Designing a nanobody against ClpS

The surface this nanobody covers on ClpS, the ATP-dependent Clp protease adapter protein from Pseudomonadota, combines a partly hydrophobic patch of strands with neighboring loops, one of them acidic. Every structure and binding outcome described here is a computational prediction rather than a measurement.

Target sequence: MTGKDVPQDHGGRTSRTFSNAAPEMAEENATLARPRLRTGHPSMYKVIMLNDDYTPMDFVVDVLRRYFGKNAAAANAIMLEIHNRGSSVCGIYTYEVAETKVTQVMDEARRNQHPLQCTLEKA

Starting nanobody sequence: QLQLVESGGGLVQAGGSLRLSCTASGSSYQMGWFRQGPGKEREFVASISINSGITYYVDSVKGRFTISRDNAKNTLYLQMNSLKSEDTAVYYCAARTFSDGVVTKHWGKGTRVTVSS

Folding the sequences together gives this model.
């Protein structure tokens, strides 16, 4: 409980888990580098799944469960939001974790020959 | 505000070939072709994911149609070979864009393909 929302560094226990100032903002650095990075916590990124005409709904549910840890009800709700609204946020993570999630989803879709697109956006 | 302009439609004999083009005024994450035959609903033909290059085809055109893209020209192509009378349709270019959390689907005006038997 004690370390979830507050880095452990403000107490006597130091935490270096926030590898802040992620240097891999290269694709967005020209547009995002000028905004102030907030001191004290890393920038967070939304992982967003985009609708298309052909990725099976069951595949989307499976990806949400396996890669984003959603239970069945939550995965189906997010799948329906993607279908009905064109996109949905699958989770919010530090940059490196978000990039890994996008890569995992895109690789899984490619292996299954699905056109599913996943991207990230600064939260 | 994404504009899609198709070209390359026309009259062709069965067994012949045509190449459709669609020039886009901006970026998208997915492009594709749809068609609407006489008395039919609009149906999917082929798509390409811009980032991954993954293509998908409706079964009826597999092996005969090839979708491709020239990234430098923002131009989508559909190479149609071994054309059949059932390929007669208006062919529409479509694209999906993502901006500010919103997915938008854009359509071209269509280009007519008539396959004579």

At the start, binder Phe98 rests on the target's strand residues Ile48, Leu50 and Thr119. Binder Tyr29 lies against target Leu50 and Gln117 and hydrogen-bonds to the backbone of Asn51. Binder Arg96 and Lys105 both form salt bridges with target Asp53, while binder Phe44 and Tyr56 meet target Tyr54. Each candidate is made from the best design so far and compared with it.

Would you estimate that I54G with R96K improves, impairs or maintains binding? It is predicted to impair it. Binder Ile54 originally leans on target Arg110, and binder Arg96 touches target Asn51 and Asp52 while pairing with Asp53. The candidate cannot be placed reliably, so its new contacts are unknown, and this comparison alone cannot separate the substitutions.

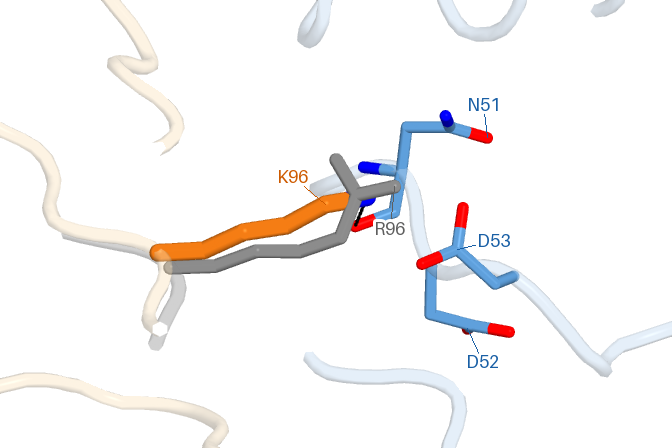
R96K beside target Asn51, Asp52 and Asp53, with the old side chain gray, the new one orange and target residues blue. Dashes in these pictures mark polar contacts in a single prediction; the text goes by what most predictions agree on, which may be fewer bonds.

If the F98L variant were made, would it lose grip on the target? Yes, its grip is expected to loosen. Leucine remains hydrophobic but is smaller than phenylalanine and has no flat ring. No dependable pose emerges, which suggests that greasiness alone is not enough to cover target Ile48, Leu50 and Thr119.

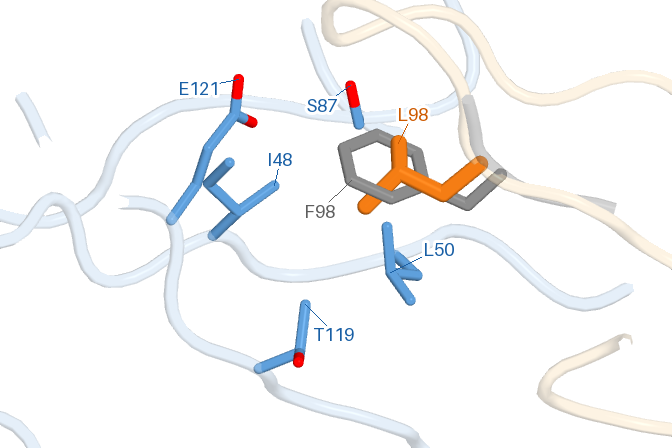
F98L among target Ile48, Leu50 and Thr119.

How would you describe the impact of S49V with F98M on binding? Negative, by prediction. Binder Ser49 only grazes target Pro115, whereas binder Phe98 covers the strand patch. Flexible methionine may be a poor replacement for the ring, but the new placement is uncertain and valine could contribute.

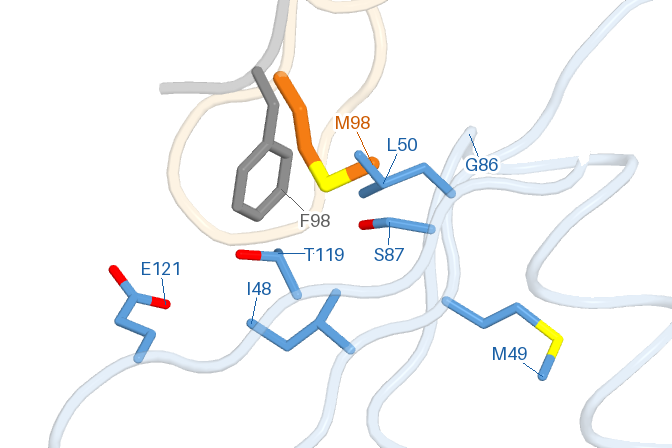
F98M overlaid near target Ile48, Leu50 and Thr119.

Do Q30M and I54G together improve, impair or maintain binding? They improve predicted binding, and this becomes the best design so far. Binder Gln30 only brushes target Asp52, Asp53 and Pro115, but methionine settles against the proline's nonpolar ring. Binder Gly54 gives up the contact with target Arg110, the pose shifts, and binder Phe34 reaches target Asp53. Either substitution could be responsible.

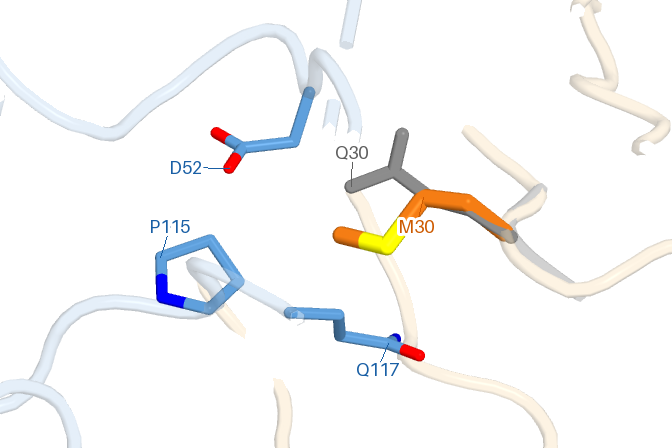
Q30M overlaid near target Asp52, Pro115 and Gln117.

Would a variant with F98N and V103L lose its grip? Yes, its modelled grip loosens greatly, leaving no clear pose. Small, polar asparagine seems ill suited to target Ile48 and Leu50. Leucine also adds bulk where binder Val103 meets target Gly86, so both changes may cost something.

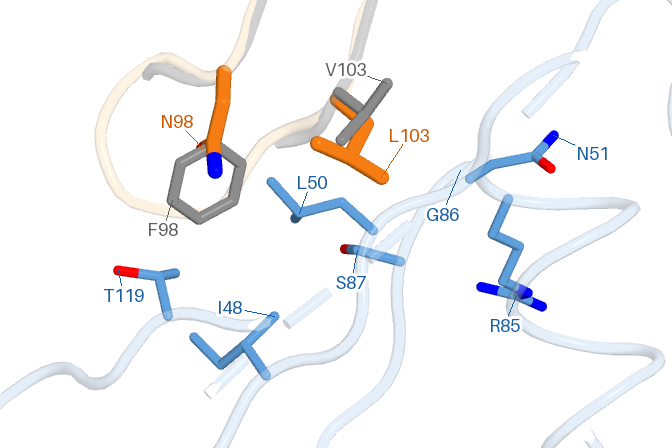
F98N and V103L overlaid near target Ile48, Leu50, Gly86 and Thr119.

What impact do Y56S and G101R have on binding? A strongly negative one is predicted. Binder Tyr56 now spans target Tyr54, His114 and Pro115, a reach serine lacks. Arginine brings a long, charged chain where binder Gly101 skims target Ser87 and Glu121, but there is no trustworthy structure to show it pairing with the glutamate.

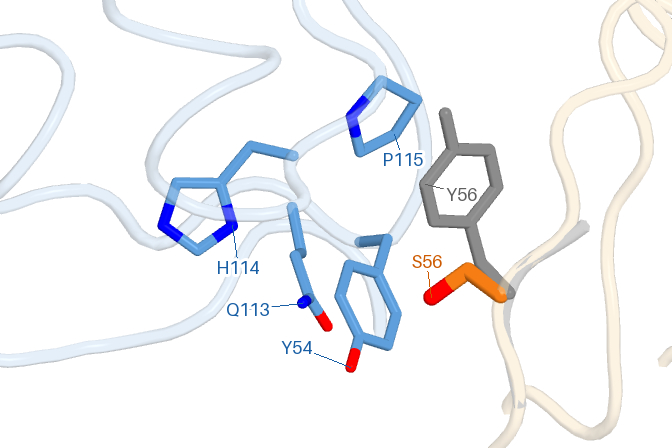
Y56S overlaid near target Tyr54, His114 and Pro115.

Would you expect R96K with K105R to improve, impair or maintain binding? Computed binding is severely impaired. Both original binder residues form salt bridges with target Asp53. Swapping them preserves total charge yet yields no convincing complex, implying that the length and shape of the charged side chains matter.

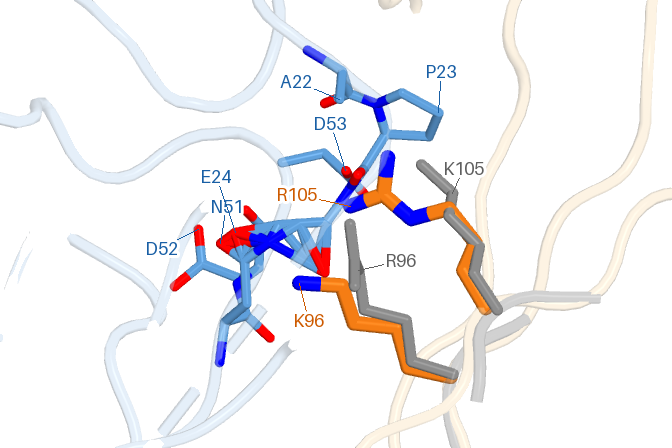
R96K and K105R overlaid near target Asn51, Asp52 and Asp53.

If S49L were made, would the binder lose grip? Yes, its predicted grip is far looser. In the best design so far, binder Ser49 hydrogen-bonds to target Gln117. Leucine's side chain cannot make that bond and needs more room, which may matter in this particular pose. Its own contacts remain unresolved.

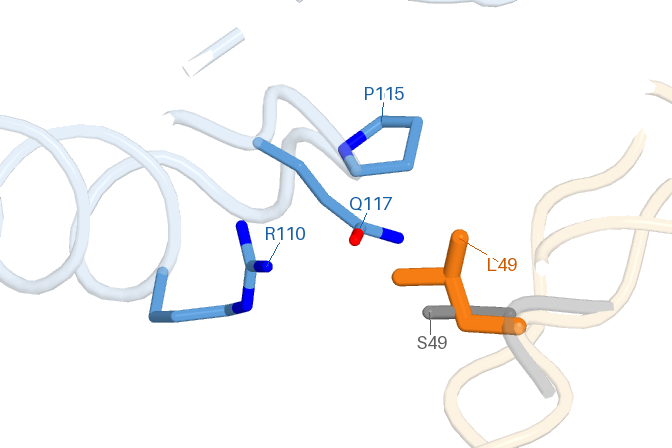
S49L overlaid near target Arg110, Pro115 and Gln117.

How would you describe the impact of Y56H? Sharply negative, according to the prediction. Histidine keeps an aromatic ring, but a smaller and more polar one, and the binder finds no settled position. This lone substitution suggests that target Tyr54, His114 and Pro115 favor tyrosine's broader surface.

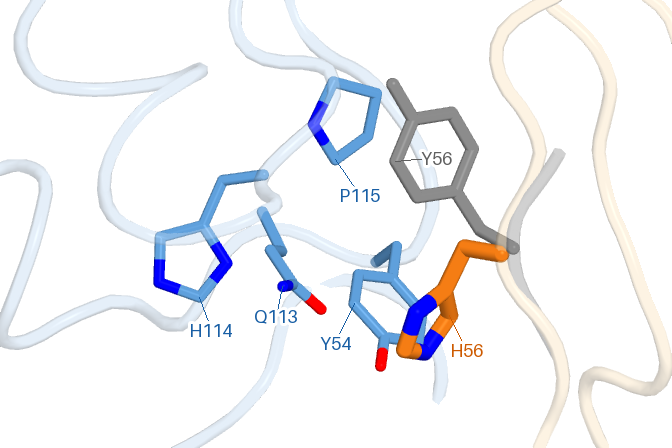
Y56H overlaid near target Tyr54, His114 and Pro115.

Does Y56I with R96N improve, impair or maintain binding? It is expected to impair it greatly. Branched isoleucine replaces the ring lying against target Tyr54, His114 and Pro115, and neutral asparagine cannot form a salt bridge with target Asp53. Either loss could explain why no reliable pose appears.

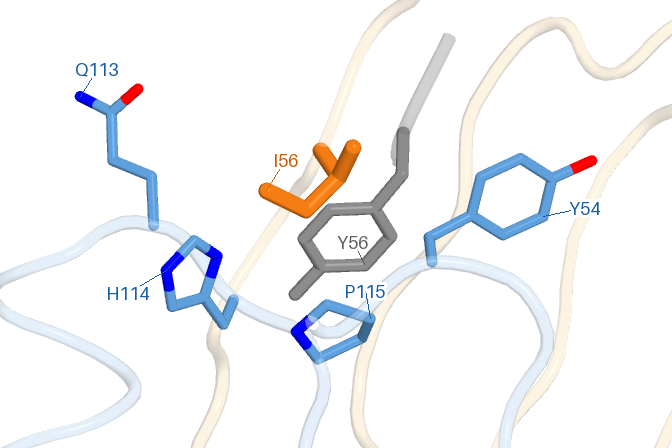
Y56I beside target Tyr54, His114 and Pro115.

Would Y29R with G101L cost the binder its grip? Yes, the computed grip weakens a great deal, with no firm placement. Binder Tyr29 combines packing against target Leu50 with a hydrogen bond to the backbone of Asn51, and charged arginine probably fits that setting poorly. Leucine may also crowd or stiffen the binder's loop at position 101.

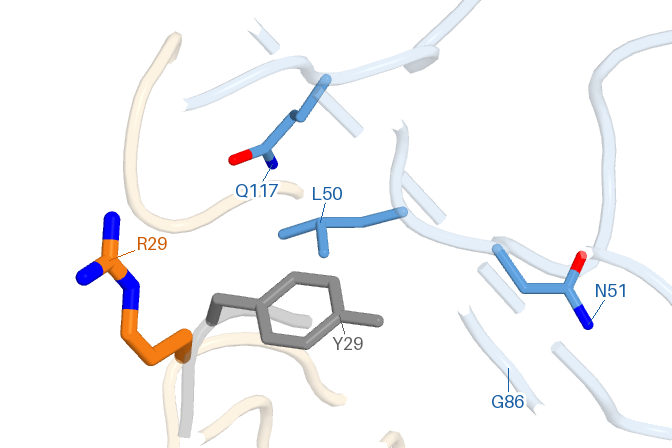
Y29R overlaid near target Leu50 and Asn51.

What is the impact of Y29M with G101N? Very negative, as modelled. Methionine could in principle lie against target Leu50, but it lacks tyrosine's ring and hydroxyl. Binder Gly101 hardly touches the target, so any cost there might involve loop shape. The structure is too uncertain to decide.

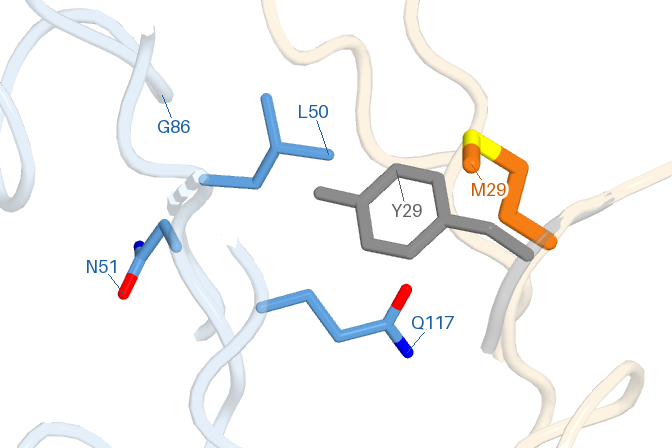
Y29M overlaid near target Leu50 and Asn51.

Would you estimate that Y56R with R96G improves, impairs or maintains binding? It impairs predicted binding heavily, and no credible arrangement emerges. The binder gives up both its ring against target Tyr54, His114 and Pro115 and its arginine bridge to target Asp53, plausibly weakening its hold on both loops.

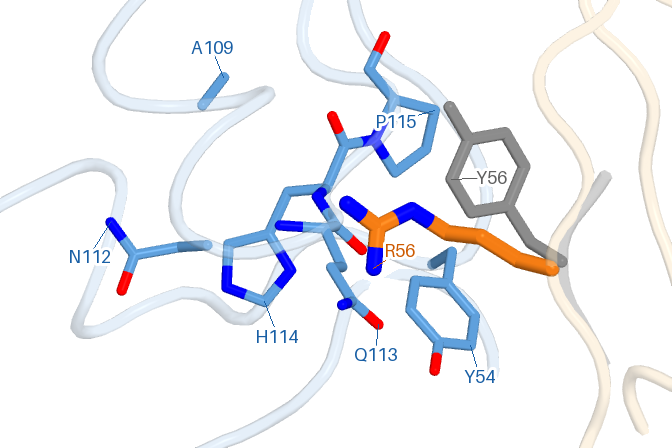
Y56R overlaid near target Tyr54, His114 and Pro115.

If the M30Q variant were made, would it lose grip? No, its grip is predicted to tighten, making it the best design so far. Binder residue 30 moves from target Pro115 to Asp52, a fitting neighbor for polar glutamine. The pose shifts, and binder Ser49 loses its hydrogen bond to target Gln117.

Only I54G now differs from the start, so glycine is beneficial without methionine, although its contacts do not explain why. The first candidate differs from this one only by R96K, which marks that substitution as harmful.

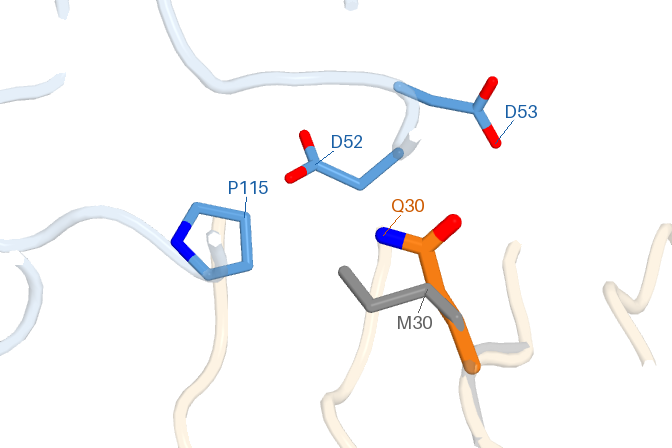
M30Q overlaid near target Asp52, Asp53 and Pro115.

How would you describe the impact of Y56Q with R96T? Strongly negative in the prediction. Binder Tyr56 here covers target Tyr54, Gln113, His114 and Pro115, while binder Arg96 engages target Asn51, Asp52 and Asp53. Glutamine and threonine offer polar groups but neither ring nor charge, a likely reason the candidate has no well-defined pose.

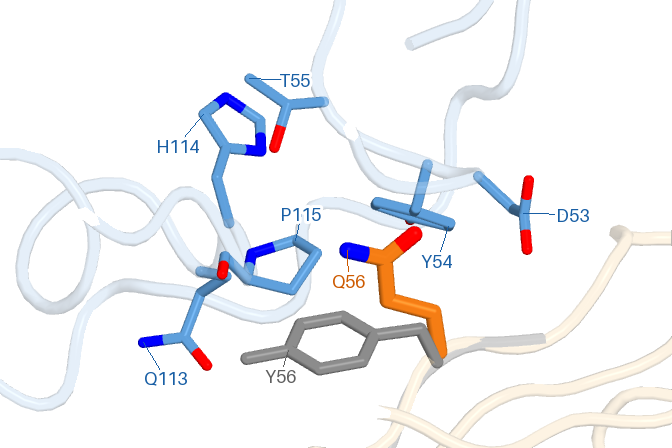
Y56Q overlaid near target Tyr54, Gln113, His114 and Pro115.

Do S49L and V103N together improve, impair or maintain binding? They improve modelled binding, and both are carried forward. Binder Leu49 packs against target Pro115 and Gln117, where serine only grazed the proline. Binder Asn103 keeps valine's contact with target Gly86, hydrogen-bonds to its backbone and reaches Ser87. As the pose shifts, binder Gln30 gains a hydrogen bond to the backbone of target Asp52, binder Phe98 meets target Ser87, and binder Arg96 leaves target Asp52.

S49L fared badly earlier, when the binder carried Met30 and its Ser49 had a hydrogen bond to lose. Its effect may depend on context, or V103N may outweigh its cost.

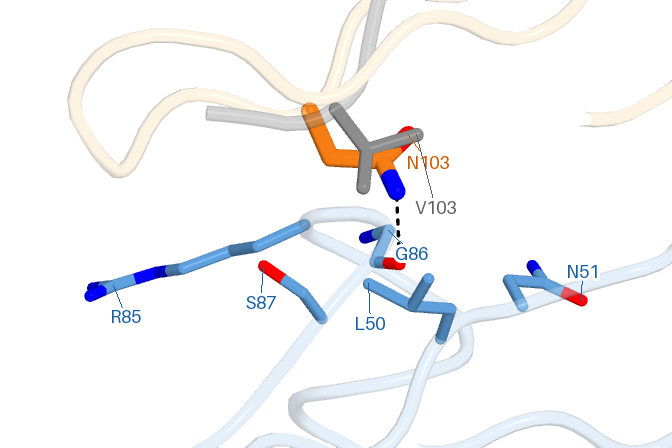
V103N beside target Arg85, Gly86 and Ser87.

Would a variant with R96K and F98L lose grip? Yes, a much looser grip is expected, and its position is unclear. Lysine lacks arginine's broad charged group for target Asn51 and Asp53, and leucine offers less surface to the strand patch. Both look conservative, yet each has already fared poorly.

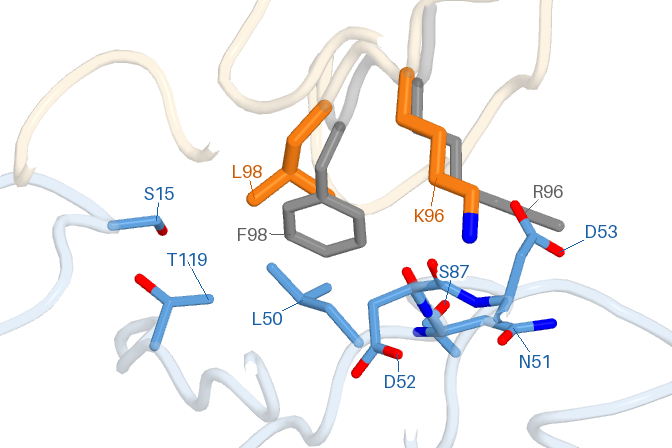
R96K and F98L overlaid near target Leu50, Asn51, Asp53 and Thr119.

What impact do Y29F and G101A have on binding? A large negative one is computed, with no dependable pose. Removing the hydroxyl of binder Tyr29 probably costs the hydrogen bond to the backbone of target Asn51. However, alanine may also disturb the loop where binder Gly101 brushes target Glu121, so the hydroxyl's role is not isolated.

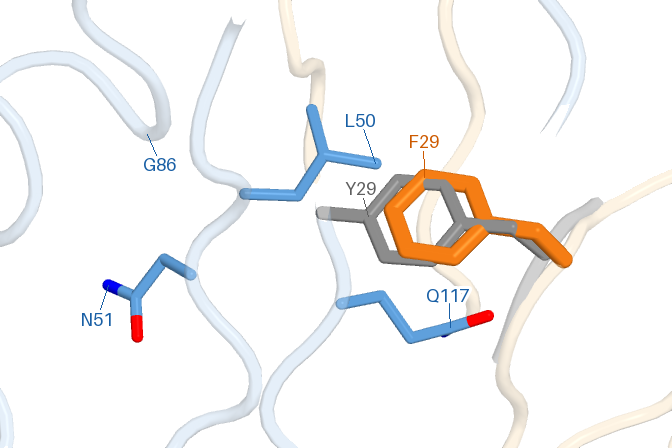
Y29F overlaid near target Leu50 and Asn51.

Does Q30S with R96L improve, impair or maintain binding? It is predicted to impair it severely. Binder Gln30 and Arg96 hold target Asp52 and Asp53, and without them the nanobody sits differently. Binder Ser30 hydrogen-bonds to target Asn76, and binder Leu96 lies among target Met57, Met79, Leu80 and His83. These chemically reasonable contacts apparently do not make up for leaving the acidic loop.

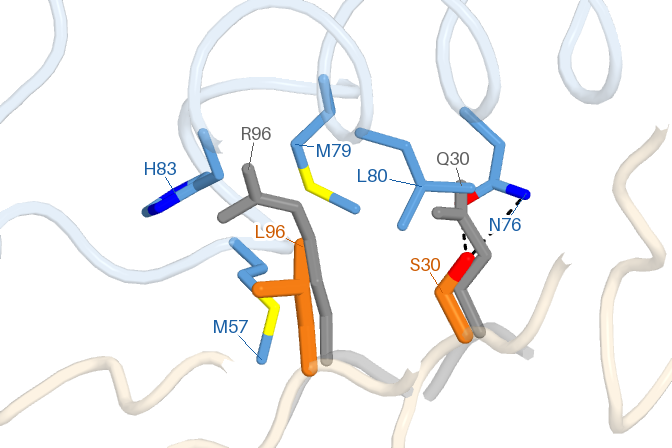
Q30S and R96L overlaid near target Met57, Asn76, Met79, Leu80 and His83.

The best design overall carries S49L, I54G and V103N. It is predicted to bind far better than the starting nanobody, and its interface is modelled with confidence.

Its sequence: QLQLVESGGGLVQAGGSLRLSCTASGSSYQMGWFRQGPGKEREFVASILINSGGTYYVDSVKGRFTISRDNAKNTLYLQMNSLKSEDTAVYYCAARTFSDGVNTKHWGKGTRVTVSS

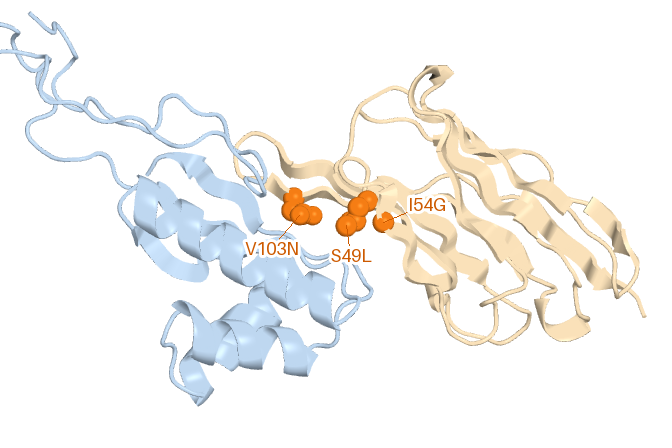
The whole complex, with the target pale blue, the binder pale orange and the side chains that differ from the start as orange spheres.

The predictions favor a binder that meets ClpS with aromatic rings and well-placed positive charge. Binder Phe98 covers target Ile48, Leu50, Ser87 and Thr119, and binder Tyr56 spans target Tyr54 and the loop from Gln113 to Pro115. Binder Arg96 pairs with target Asp53, assisted by binder Lys105. The evidence is clearest for Phe98, Tyr56 and Arg96, where even a similar side chain is disfavored on its own. Binder Tyr29, Gly101 and Lys105 also look worth keeping, though they change only alongside other positions, while binder Phe34 and Phe44 make contacts but are untested.

Around that core, the predictions favor glutamine at binder position 30, glycine at 54, and leucine at 49 together with asparagine at 103, with the two amide residues hydrogen-bonding to the target's backbone. They argue against shrinking the rings at 56 and 98, neutralizing or swapping the charges facing target Asp53, and assuming that a substitution's result in one design will carry over to another.